The target was an archaeal PadR family transcriptional regulator, or possibly one domain of it: MSYNKLWGNSMIRPHRLLKLYLLWVFHKGPKCGYDIKKELEEITEHKALSNAVIYLRLKELERKGLIEGSQGSRNKTIYTITAKGDEELERERVKTRHYLLKFQDLLEFVLDAPIGGTDHEST

The starting design was a 77-residue minibinder: MSEELEELYKKYVEEGKVEYEEALNAFTGVAVEYQLNPTEETKKRVELLRKIVEKAFGGTERGEDIEKAIEELLKQQ

Predicted complex (target, then binder):
Amino acid sequence: MSYNKLWGNSMIRPHRLLKLYLLWVFHKGPKCGYDIKKELEEITEHKALSNAVIYLRLKELERKGLIEGSQGSRNKTIYTITAKGDEELERERVKTRHYLLKFQDLLEFVLDAPIGGTDHEST
Amino acid sequence: MSEELEELYKKYVEEGKVEYEEALNAFTGVAVEYQLNPTEETKKRVELLRKIVEKAFGGTERGEDIEKAIEELLKQQ
């Protein structure tokens, strides 16, 4: 029981990482689903999420108005981020930064570099 | 990871309904768990989500989308 509280409550959830990643990708420029899957496979060393996980999340982001789809060549949908999507990306970025800073010492050790690294007595 | 499934299950039991995005969030979590570690325990979590989705969203297009995705996930070898 105690180990579940330690890990479960402190872990970054996969759907939040996926949302952050997708909005960040579209913030950099328009992309289709195939390019997203290809990039994820490179980052995860071929342990990328199933197409269905990515596809369903893309549909939900579009339904919420965070991205817009348009017809691209070869029956591919090209997605672009909206102003609302940029606002959501910033919110997710702030939440993720806040979470990661809880592990600042560990991350600085792993990266062999400082991260955001100002000392705060009040924080 | 299964926190989203646990939260979804608790809400469904207590309130009799859940939101689609909550189910999609739970699907992302159980799919990652199962793909990384396909055991009977992680499979049972996927199957629990399927039951909740069938009861909460059965007959809808969005519910069918998740149900089909779950079927494909469970059929992987």

The site on the target combined a basic patch (Arg13, His15, Arg57), a helix presenting Ala52, Val53, Leu56 and then several charged side chains, and a loop from His46 to Ser50. The binder lay against it mainly through helix 2, flanked by helices 1 and 4. All structures and outcomes here were predicted by computer, and none was measured in an experiment. Each binder mutant was built on the best design so far, called the reference, and compared with it.

The first mutant, Glu3Asp with Asn25Gln, ranked worse than the starting design. Glu3 in helix 1 had formed a salt bridge with target Arg13, which the shorter Asp only grazed. Gln25 in helix 2 still rested on target His15 but lost the hydrogen bonds Asn had made to target His15 and Arg57. The binder also shifted, and either mutation could have been responsible.

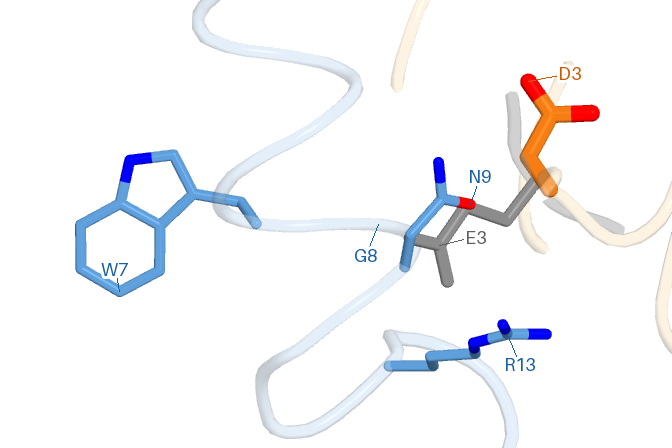
Glu3Asp near target Gly8, Asn9 and Arg13, with the old side chain gray, the new one orange and target residues blue. In every panel, a dashed line is a polar contact in that particular model; the discussion ignores those that don't recur across predictions.

Glu3Met with Glu21Leu was a poorer predicted binder. Met3 found no lasting contact. In helix 2, Leu21 lay against target Arg63 and Lys64, giving up the salt bridges from Glu21 to target Arg57 and Lys64. The binder moved, and its Glu7 parted from target Arg13. The new packing apparently could not replace the lost charge pairs.

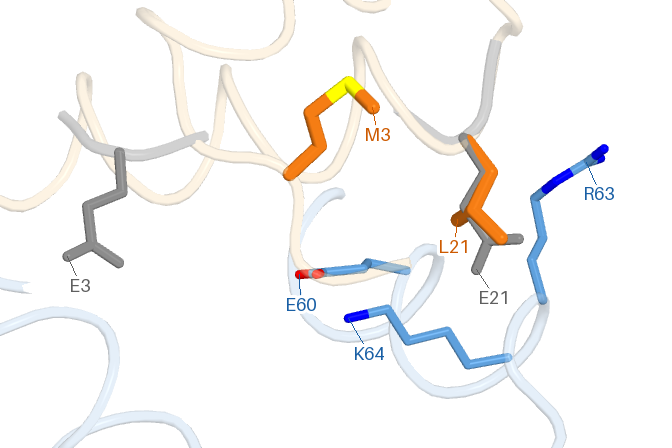
Glu21Leu and Glu3Met, with the old binder overlaid on the new pose and target Glu60, Arg63 and Lys64 drawn.

Glu4Ala with Glu21Trp came out far behind in the prediction. Glu4 in helix 1 had paired with target Arg13 and touched target His15, whereas Ala held neither. Trp21, for all its bulk, only brushed target Glu60 and Lys64. Removing acids from a basic surface was the likely cost.

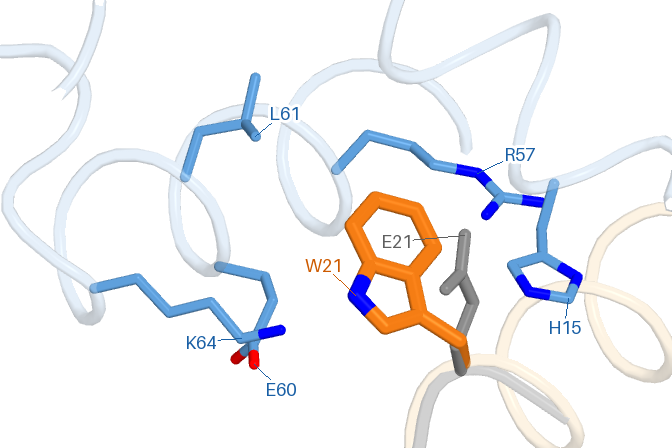
Glu21Trp near target Arg57, Glu60 and Lys64, with the old binder overlaid on the new pose.

Glu4Leu with Ile66Leu left the ranking about unchanged. Leu4 lost the salt bridge but still leaned on target Arg13, and position 66 in helix 4 remained at the fringe of target Leu56. The charge of Glu4 therefore seemed dispensable, which cast more suspicion on Glu21Trp in the previous mutant.

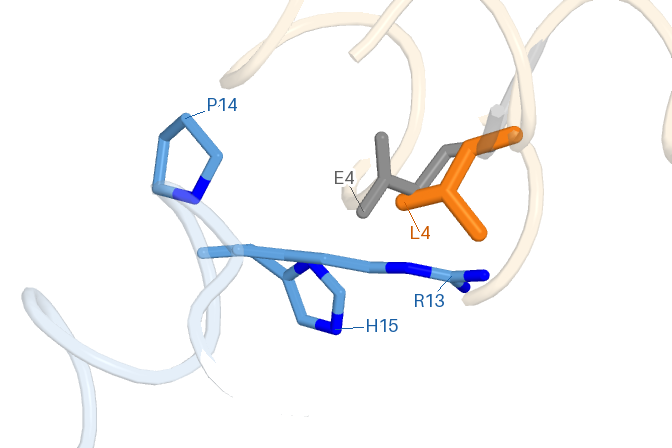
Glu4Leu beside target Arg13, Pro14 and His15.

Tyr12Phe with Glu64Lys also ranked about level with the reference. These positions, in helices 1 and 4, had no steady hold on the target before or after, which probably explained why even a charge reversal mattered so little.

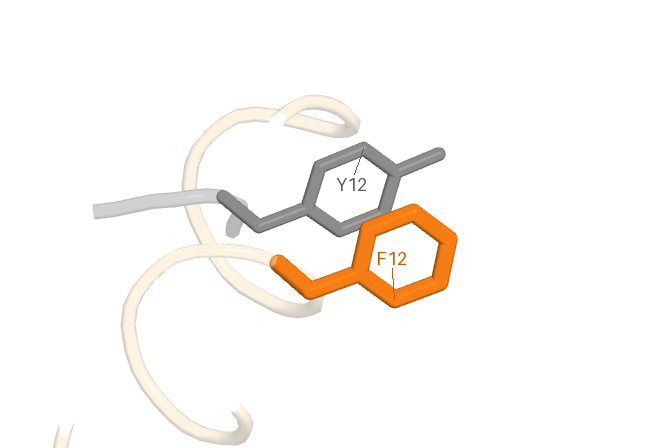
Tyr12Phe, with no target residue near enough to draw.

Glu21Tyr with Phe27Gly was expected to be a much weaker binder, and it could not be placed reliably on the target. Phe27 in helix 2 had covered target Ala52, Val53 and Leu56. Glycine has no side chain to shield such a hydrophobic patch and tends to loosen helices, while Tyr21 lacked the charge for salt bridges. Both losses may have counted.

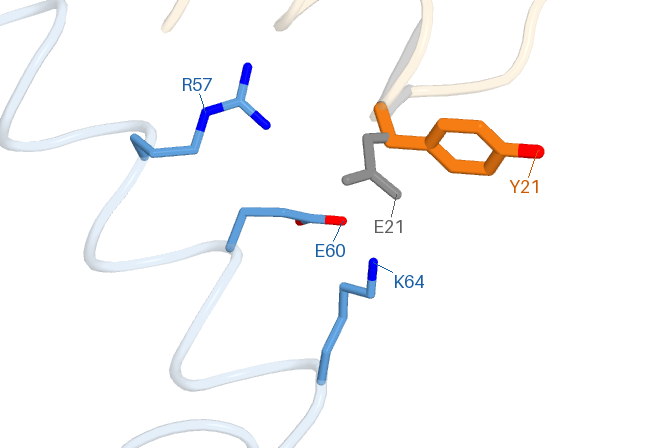
Glu21Tyr laid onto the reference pose, near target Arg57, Glu60 and Lys64.

Tyr20Phe with Asn25Leu ranked far worse, leaving the binder's position uncertain. Tyr20 in helix 2 had rested on target Glu60, and Phe removed only its hydroxyl. Leu25 looked the more disruptive change, since a hydrocarbon cannot hydrogen-bond to target His15 and Arg57.

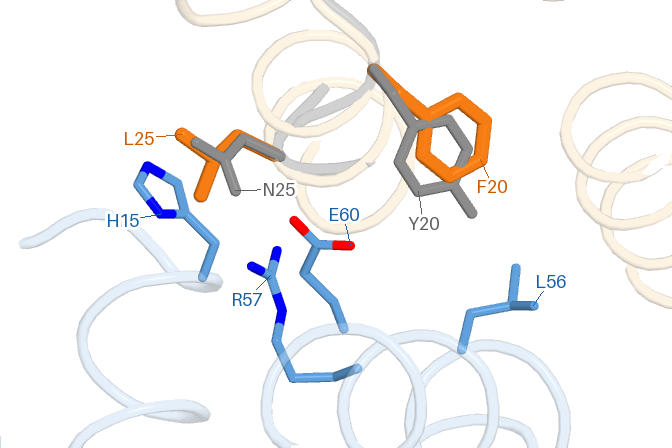
Asn25Leu and Tyr20Phe laid onto the reference pose, with target His15, Leu56, Arg57 and Glu60.

Glu4Lys with Glu21Lys was predicted to destabilize the complex greatly, and no dependable model of it emerged. Both mutations put positive charge where acids had paired with basic residues, namely target Arg13, Arg57 and Lys64. Repulsion was the natural inference.

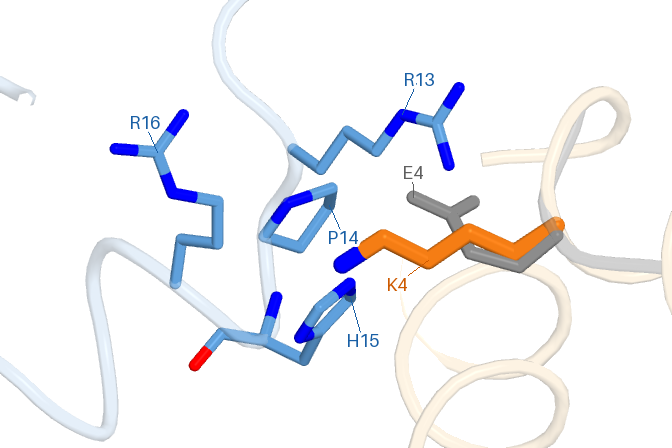
Glu4Lys laid onto the reference pose, near target Arg13, His15 and Arg16.

Leu24Ile with Phe27Tyr came out behind in the prediction. In the middle of helix 2, Ile24 kept leucine's contacts with target Leu56 and Glu60 but lost target Arg57. Tyr27 still covered the hydrophobic patch and added a hydrogen bond to target Ser50, while binder Tyr20 left target Glu60. An extra hydrogen bond evidently did not guarantee a gain.

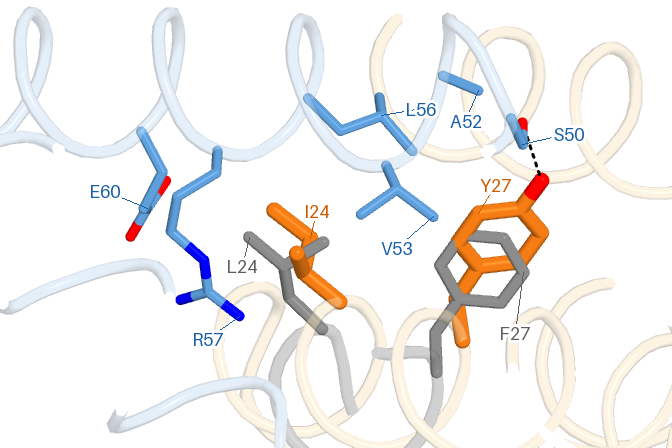
Phe27Tyr and Leu24Ile against target Ser50, Ala52, Val53, Leu56, Arg57 and Glu60.

Glu7Asp with Thr28Leu was a much poorer predicted binder, with no trustworthy placement. Glu7 in helix 1 had formed a salt bridge with target Arg13, and Thr28 in helix 2 had nestled against target Pro14 and His15. The shorter Asp might have fallen out of reach, or the larger Leu might have crowded its site.

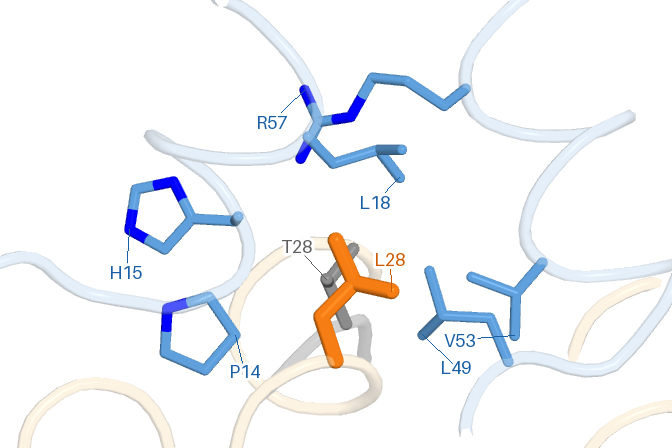
Thr28Leu among target Pro14, His15, Val53 and Arg57.

Glu7Asp with Phe27Leu made little difference to the ranking. Asp7 scarcely reached target Arg13, and Leu27 retained only target Val53 of the hydrophobic patch, though binder Gln35 gained contacts with the target loop. Because Asp7 was tolerated here, Thr28Leu became the likelier cause of the previous result.

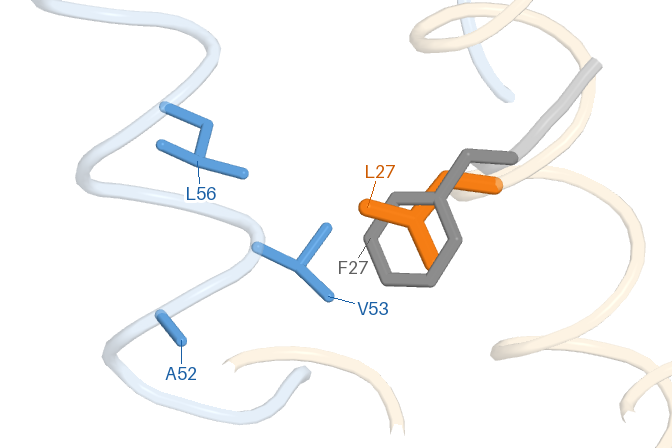
Phe27Leu facing target Ala52, Val53 and Leu56.

Glu3Asp with Leu24Val ranked better and replaced the starting design as the reference. Asp3 again gave up the salt bridge to target Arg13, while Val24 kept contact with target Leu56, Arg57 and Glu60. Binder Tyr20 now reached target Arg63, and binder Glu21 gained a salt bridge to target Lys19. Perhaps valine, smaller than Leu or Ile, let helix 2 settle closer, although it was never tested alone. The result also pointed to Asn25Gln as the liability in the first mutant.

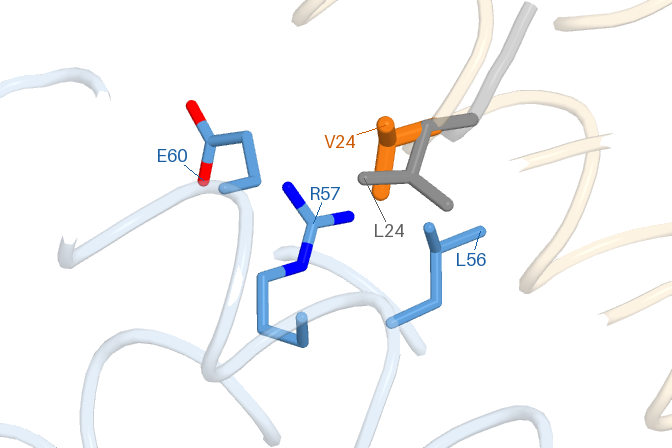
Leu24Val against target Leu56, Arg57 and Glu60.

Asn25Leu with Ala69Val fell far behind this reference in the prediction and had no reliable pose. Leu25 once more removed the amide that bonded to target His15 and Arg57. Ala69 in helix 4 had touched target Leu56, where a branched valine might not have fitted.

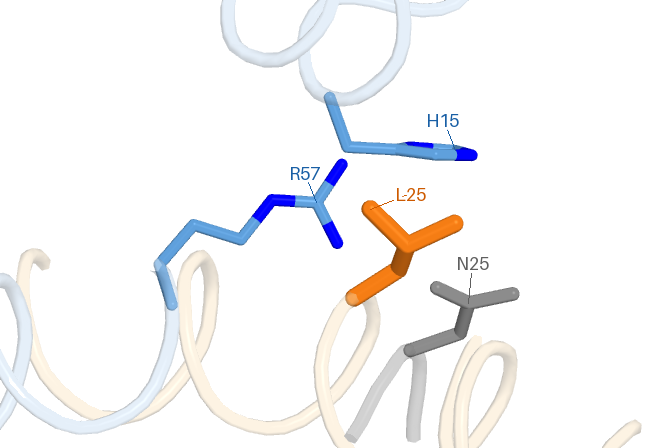
Asn25Leu beside target His15 and Arg57.

Gln35Phe with Ala69Val likewise ranked far worse, its placement in doubt. Gln35, late in helix 2, had hydrogen-bonded to the backbone of target Ser50, which a phenyl ring cannot do. Val69 was common to this mutant and the one before, but each time its partner also removed hydrogen bonding, so its own effect stayed unresolved.

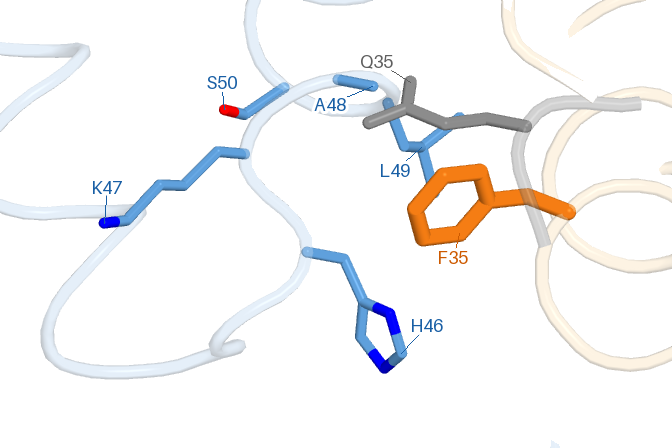
Gln35Phe beside the target loop from His46 to Ser50.

Gln35Arg with Leu73Val was expected to be a stronger binder and became the reference. Where Gln had reached target Ser50, Arg35 stretched along target Lys47 to Ser50 and hydrogen-bonded to the backbone of target His46 and Lys47. Binder Val32 and Leu36 also met target Ala48. Position 73 in helix 4 remained marginal to target Ser50 and Ala52. Arginine, a long donor well suited to backbone carbonyls, was thus the more plausible source of the gain.

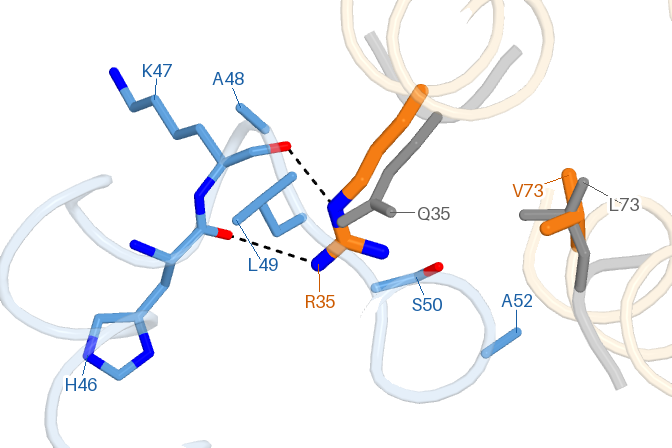
Gln35Arg and Leu73Val with target His46 to Ser50 and Ala52.

Glu4Arg with Ile66Tyr was predicted to destabilize the complex substantially. Arg4 preserved a hydrogen bond to target His15 but turned the salt bridge with target Arg13 into a meeting of like charges. Tyr66 touched target Leu56 as Ile had, and binder Tyr20 lost target Arg63. Repulsion would fit the earlier Lys4 result, though the bulk of Tyr66 may have contributed.

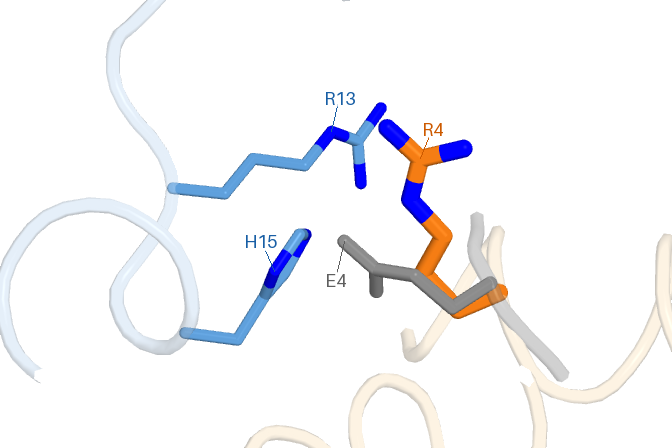
Glu4Arg beside target Arg13 and His15.

The best design carried Glu3Asp, Leu24Val, Gln35Arg and Leu73Val, and it ranked far better than the start, with a confidently modelled interface: MSDELEELYKKYVEEGKVEYEEAVNAFTGVAVEYRLNPTEETKKRVELLRKIVEKAFGGTERGEDIEKAIEEVLKQQ

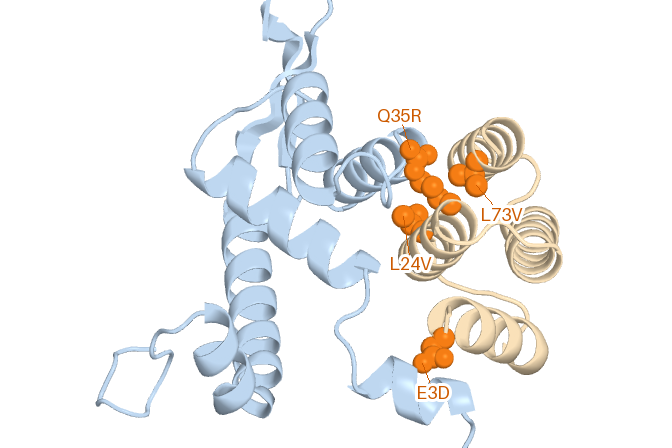
The final complex, with the target pale blue, the binder pale orange and side chains that differ from the start as orange spheres.

Since the mutations came in pairs, the preferences of this target had to be inferred. The predictions favored an interface carried by binder helix 2, with an acid at 21 for target Lys19 and Lys64, a compact hydrophobic Val24 against target Leu56, and the short amide of Asn25 for target His15 and Arg57. Position 27 suited a hydrophobic cover for target Ala52, Val53 and Leu56, either Phe or Leu. A small Thr28 fitted against target Pro14 and His15, and a long hydrogen-bond donor, Arg35, engaged the target loop.

At the edges, the individual salt bridges from binder helix 1 appeared expendable, and Ala69 was the safer choice in helix 4. The predictions argued against positive charge at binder position 4, loss of the acid at 21, replacement of Asn25, glycine at 27, and larger hydrophobic side chains at 28 or 35.